# Binder changes against an XRE family transcriptional regulator

The target is an XRE family transcriptional regulator from Clostridia.

Target sequence: MKREKLITLRKKSNLTQVQVADMVAINRSHYGFIENGERNPSFEVAHKISDAFGVTIEEAFPEEIFFGNRCYIKKQESA

Starting minibinder: QASPEEIAEEAIEELEEMLEELEEAAEEDAESEEIDEAMFSLYGALSRLRRTARLTRRQRRRIRRLYRRLIRLARYVDRRRARRRRQ

Co-folded model of the target and the binder:
């Protein structure tokens, strides 16, 4: 599933995928896979991308942050 | 009945403990995808706490320190993974 928020942020910034990849020092194809939803970012990569766009990780990667943080923590506890 | 500040204090302490456990887990197995999932979860919990809780000035400082500590851990994990890939 494509990460529509990332696509919107990049286009608003008038940046190509290559330019974003260069800004955050990751492989060009790596950024493309993340934006396309084929690869999940590490936390540090997500942080770098968000920083490059001047937004929070919540804004750039809402799917990774997903609500119910207390419930998510309890789920991990039971595992 | 716990005040908002007391409720926030307990939440901050819990997140601090989780971060400490995560730092230990990352030392043992930096490659695990569960490490990143936990980092995202901690970040989200800190963000929610910062937005929704009534916090003292001291508590806001502790949350900022936890954010910085989490980012530092993420960089450490990423660098460690990169070294393994090259070897």
């Amino acid at each position: 599933m494509k990460r529509e928020k990332l696509i919107t942020l990049r286009k608003k910034s008038n940046l190509t995928q290559v330019q974003v990849a260069d800004m955050v020092a990751i492989n060009r194809s790596h950024y493309g896979f993340i934006e396309n939803g084929e690869r999940n970012p590490s936390f540090e990569v997500a942080h770098k991308i968000s920083d490059a766009f001047g937004v929070t990780i919540e804004e750039a990667f809402p799917e990774e942050i997903f609500f119910g943080n207390r419930c998510y923590i309890k789920k991990q506890e039971s595992a | 009945q716990a005040s908002p500040e007391e409720i926030a204090e307990e939440a901050i302490e819990e997140l601090e403990e989780m971060l400490e456990e995560l730092e230990e887990a990352a030392e043992e197995d930096a490659e695990s995808e569960e490490i990143d999932e936990a980092m995202f979860s901690l970040y989200g919990a800190l963000s929610r706490l910062r937005r929704t809780a009534r916090l003292t000035r001291r508590q806001r400082r502790r949350i900022r320190r936890l954010y910085r500590r989490l980012i530092r851990l993420a960089r450490y994990v990423d660098r460690r993974r990169a070294r393994r890939r090259r070897q």

All structures and binding outcomes here are computed predictions, not measurements.

## Step 1

Would the binder change F40M alter binding relative to the starting design?

Prediction: Yes, binding is much weaker. In the binder's second helix, F40 rests against target S42, F43, A46, I57, E64 and I65. With methionine, no reliable complex emerges, suggesting that a flexible chain cannot replace the broad ring. The starting design remains the parent sequence.

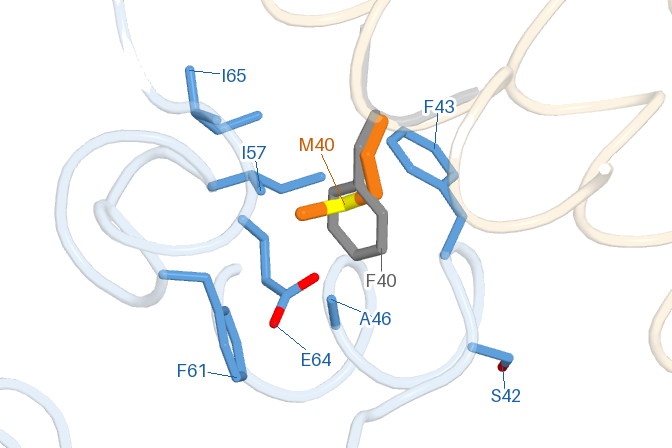
F40M on the earlier pose, with the old side chain gray, the new one orange and target residues, including F43, I57 and I65, blue. These views use one predicted model apiece and draw its polar contacts as dashes; the text goes by what most predictions agree on, which may be fewer bonds.

## Step 2

What happens to binding with D36N and I71H together?

Prediction: It likely falls sharply. Binder D36, in helix 2, touches target S42 and hydrogen-bonds to the F43 backbone, while binder I71, in helix 3, meets target F43 and H47. The variant has no dependable pose and is dropped. Losing the charge at 36 or adding polarity at 71 could be responsible.

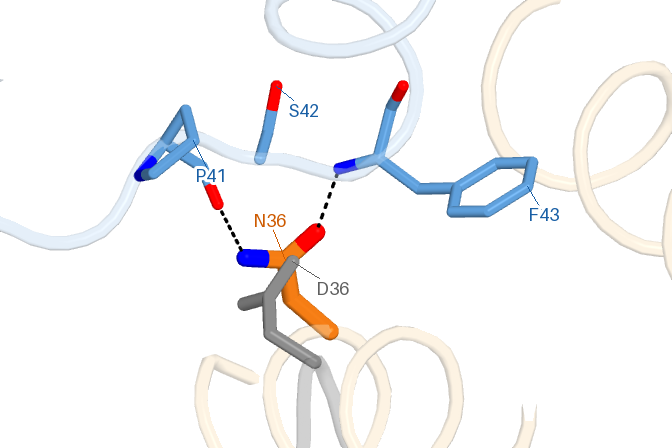
D36N beside target P41, S42 and F43.

## Step 3

Are I7Q and R75K likely to reinforce the interaction?

Prediction: Yes, it is likely reinforced. Binder position 7, in helix 1, has no lasting target contact before or after. In helix 3, R75 forms a salt bridge with target E44, whereas K75 only grazes E44 and H47. The pose shifts, and binder D78 loses its hydrogen bond to target S42. These contacts do not explain the gain. Both changes enter the parent sequence.

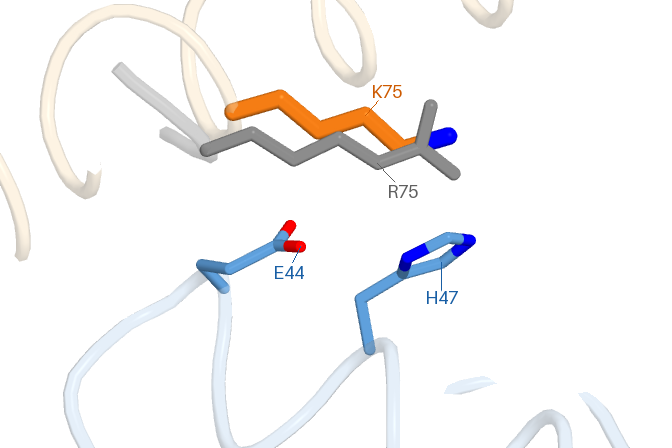
R75K beside target E44 and H47.

## Step 4

Is M18D with F40L an improvement or a regression over the parent sequence?

Prediction: A large regression. Binder M18, in helix 1, has no persistent target contact, but F40 lies against target S42, F43, A46, I57 and E64. Leucine may cover this patch too poorly, or aspartate may destabilize helix 1. The pair gives no trustworthy pose and is discarded.

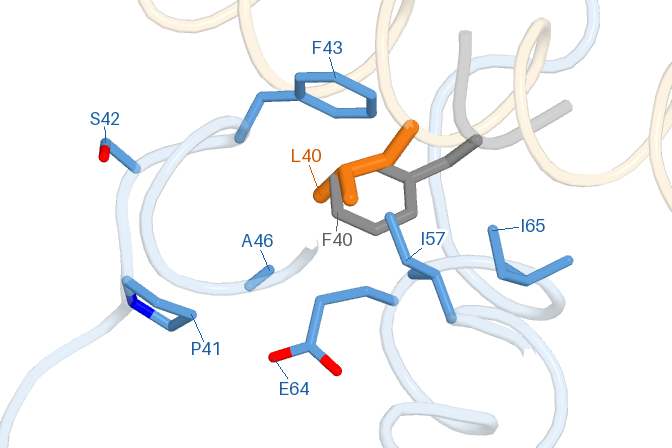
F40L with target residues including F43, A46 and I57.

## Step 5

With S41N and Y43L, does the binder become less sticky toward the target?

Prediction: Yes, far less sticky. In helix 2, binder S41 touches target Y72. Binder Y43 lies against target F43, I57 and I65 and hydrogen-bonds to the I57 backbone. Leucine lacks both ring and hydroxyl, which may explain the uncertain docking, although the larger asparagine could contribute. Neither change is kept.

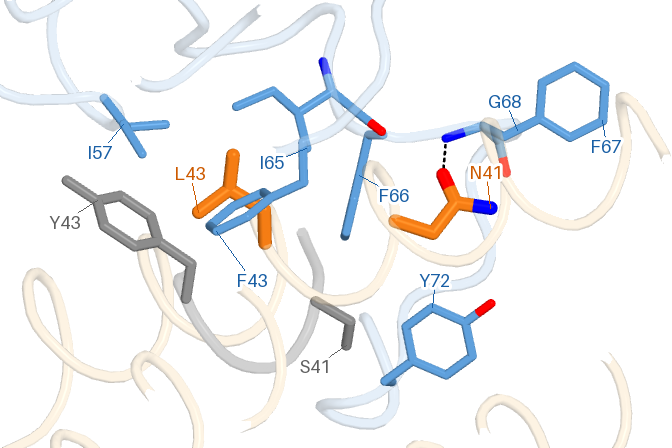
Y43L and S41N with target residues including F43, I57, I65 and Y72.

## Step 6

Is F40V with S47K a good or bad idea for binding?

Prediction: A bad idea, as binding drops steeply. Valine removes the binder's well-packed F40 ring. Further along helix 2, lysine replaces a serine that just brushes target E58. Opposite charges might attract there, but no credible pose supports this, and the parent sequence stands.

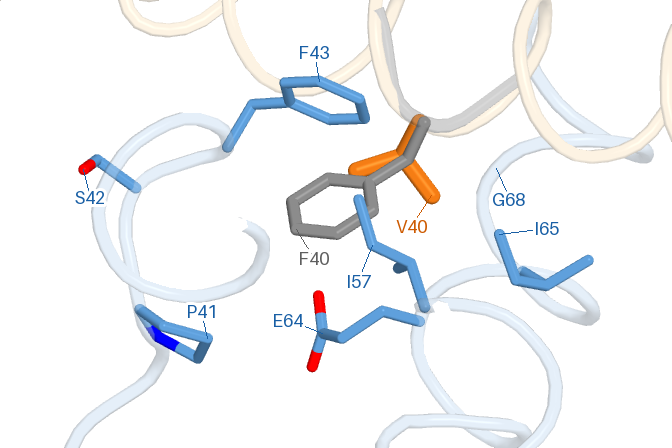
F40V on the earlier pose, near target residues including F43, I57 and I65.

## Step 7

Would D36H make the binder hold the target any differently from the parent sequence?

Prediction: Yes, much more weakly. The variant has no convincing pose and is set aside. This single change shows that binder position 36 matters in itself. Together with step 2, it suggests that a short, negatively charged side chain suits target S42 and the F43 backbone better than histidine or asparagine does.

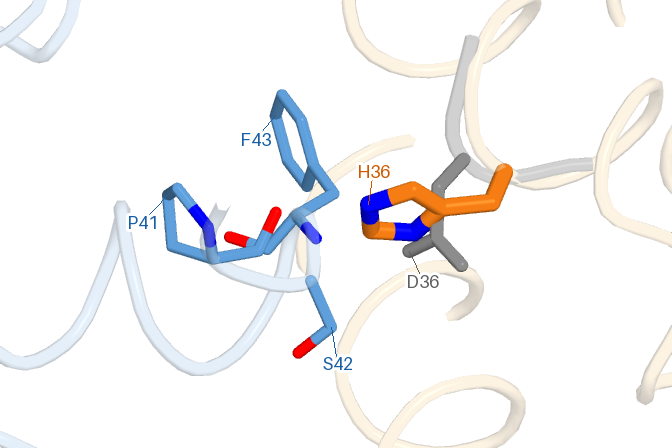
D36H on the earlier pose, beside target P41, S42 and F43.

## Step 8

What happens to binding in the E21N and I71Q variant?

Prediction: It likely goes far down. Binder E21, in helix 1, makes no regular target contact, while I71 sits against the rings of target F43 and H47. Polar glutamine may suit those rings poorly, though asparagine could also weaken helix 1. The model cannot place this variant reliably, and it is dropped.

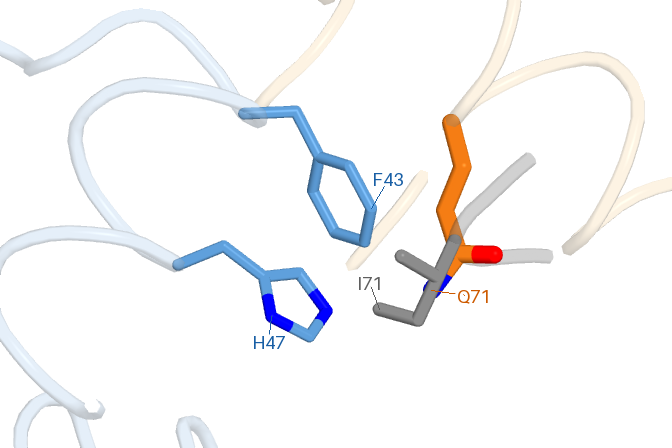
I71Q beside target F43 and H47.

## Step 9

Is the interaction likely to be reinforced by F40D and Y43P?

Prediction: No, it is likely undermined severely. The binder loses both aromatic rings that meet target F43 and I57. Aspartate brings charge to a largely nonpolar patch near target E64, and proline tends to disrupt helices. Either could account for the lack of a settled pose, and neither is retained.

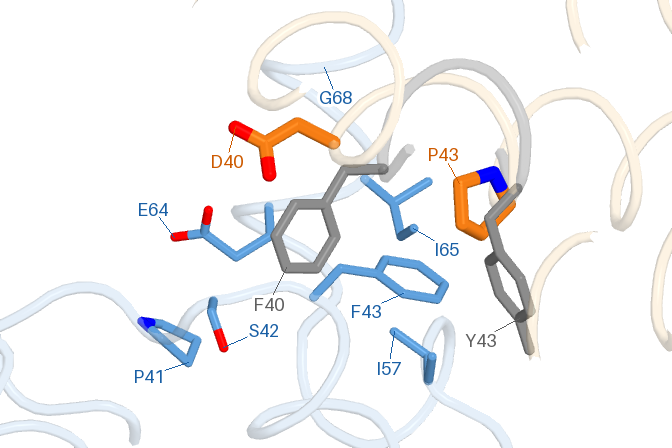
F40D and Y43P on the earlier pose, near target residues including F43, I57 and E64.

## Step 10

For binding, is L42V an improvement or a regression?

Prediction: Neither; it performs on par with the parent sequence. Although binder position 42 lies in helix 2 among interface residues, neither leucine nor valine holds a target contact, which may explain the tolerance. L42 stays.

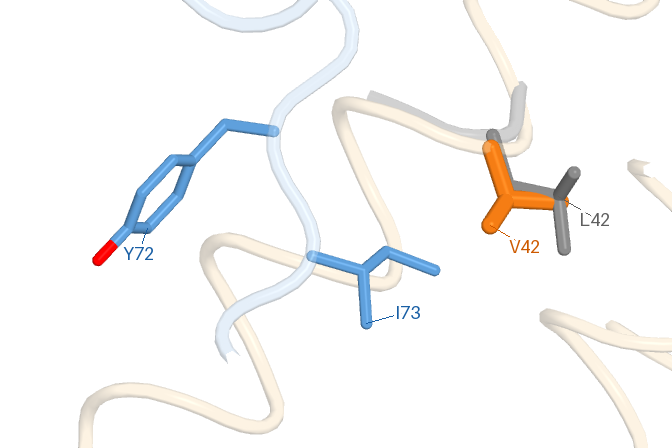
L42V with target Y72 and I73.

## Step 11

Does S47V make the binder less sticky toward the target?

Prediction: No, it becomes stickier. Binder S47 only skims target E58, while V47 nestles against E58 and F66. A small nonpolar side chain plausibly fills this spot better. As the pose shifts, binder F40 gains contact with target P41, and binder Y43 gains a hydrogen bond to target E58. The change joins the parent sequence.

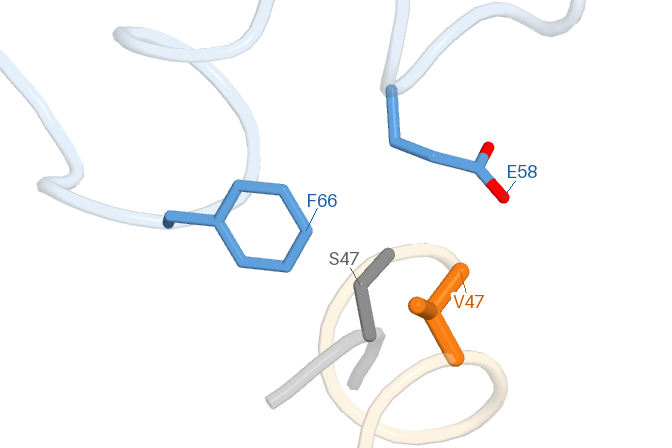
S47V beside target E58 and F66.

## Step 12

Is combining R48T and Y67K a good or bad idea for binding?

Prediction: A good idea, as affinity rises. Binder R48, in helix 2, grazes target I65, but T48 keeps no contact. Position 67, in helix 3, has no steady contact either way. Elsewhere, binder F40 gains packing against target I65, and binder I71 loses it against target F43. The benefit may be indirect and cannot be assigned to either change. Both are carried forward.

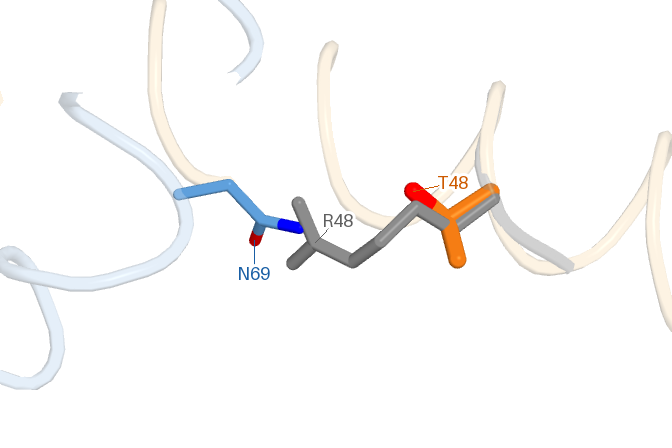
R48T near target N69, with the old binder laid onto the new pose.

## Step 13

Would A8I with L70V alter binding relative to the parent sequence?

Prediction: Yes, binding is much weaker. Binder position 8, in helix 1, stays out of steady contact, and position 70, in helix 3, still touches target F43. However, the pose moves: binder S41 loses target Y72, and binder Y43 loses its packing against target E58. Shortening 70 or enlarging 8 may disturb how the helices sit. The pair is rejected.

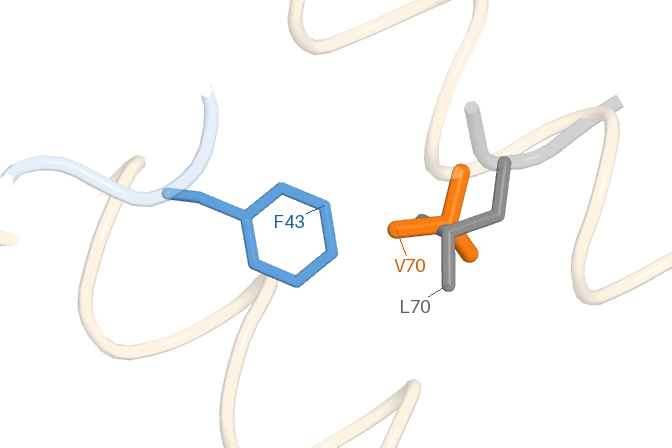
L70V beside target F43.

## Step 14

What happens to binding with G44E and K75R?

Prediction: It likely drops a long way. Binder G44, in helix 2, lightly touches target I65, and binder K75 by now forms a salt bridge with target E44. The variant yields no reliable pose. Arginine makes that same bridge in the starting design, so suspicion falls on glutamate crowding target I65, though neither change is isolated. The parent sequence stands.

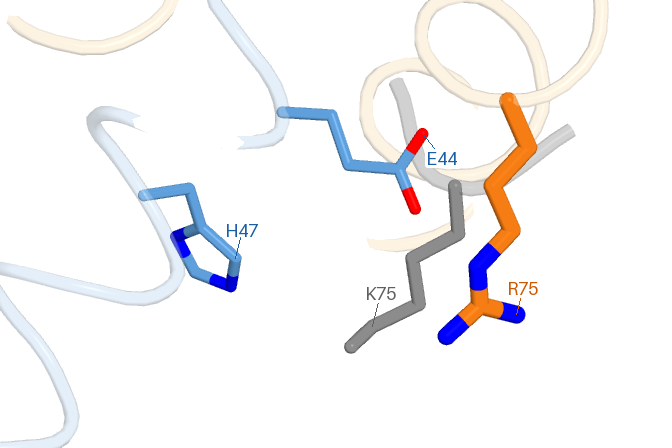
K75R beside target E44 and H47.

## Step 15

Are I71F and A74I likely to reinforce the interaction?

Prediction: No, they likely undermine it badly. In helix 3, binder I71 rests on target H47, and A74 fits against target F43 and E44. Both replacements are bulkier, so crowding may be why the docking becomes uncertain. Neither is adopted.

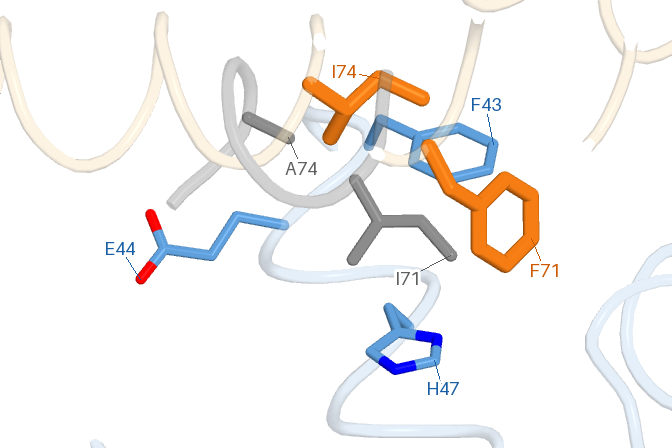
A74I and I71F beside target F43, E44 and H47.

## Step 16

Is F40V alone an improvement or a regression over the parent sequence?

Prediction: A large regression. Binder F40 now contacts target S42, F43, A46, E64 and I65, and valine leaves no dependable pose. The change is therefore damaging even without S47K. As with methionine, leucine and aspartate, the likely shortfall is the missing flat ring. F40 stays.

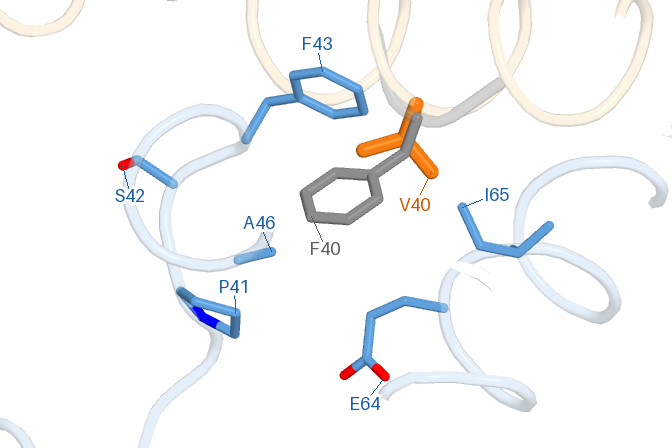
F40V on the earlier pose, near target residues including F43, A46 and I65.

## The resulting design

The best design comes from step 12 and carries I7Q, S47V, R48T, Y67K and R75K. It is predicted to bind far better than the starting design, with a confidently modelled interface.

Final sequence: QASPEEQAEEAIEELEEMLEELEEAAEEDAESEEIDEAMFSLYGALVTLRRTARLTRRQRRRIRRLKRRLIRLAKYVDRRRARRRRQ

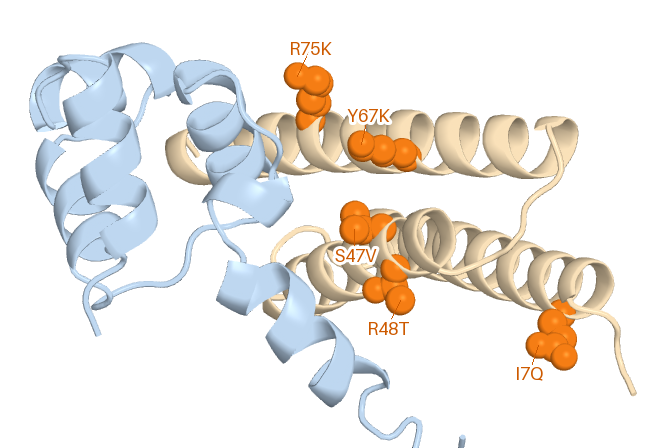
The final complex, with the target pale blue, the binder pale orange and side chains that differ from the start as orange spheres.

## What this target wants

The predictions favor nonpolar packing around target F43, supplied by binder M39, F40, Y43, L70 and A74. The best-supported choices are phenylalanine at binder 40, aspartate at 36 to meet the target F43 backbone, and valine at 47 against target E58 and F66.

On evidence from paired changes only, they also favor tyrosine at binder 43, leucine at 70, isoleucine at 71 and small residues at 41, 44 and 74. In the final model, binder K75 and D78 form salt bridges with target E44 and K48 respectively, while binder M18, A38 and S41 pack against target Y72.

The predictions argue against removing the ring at binder 40 or replacing D36 and, less certainly, against proline in helix 2, polar residues at 71 and added bulk at 44, 71 or 74.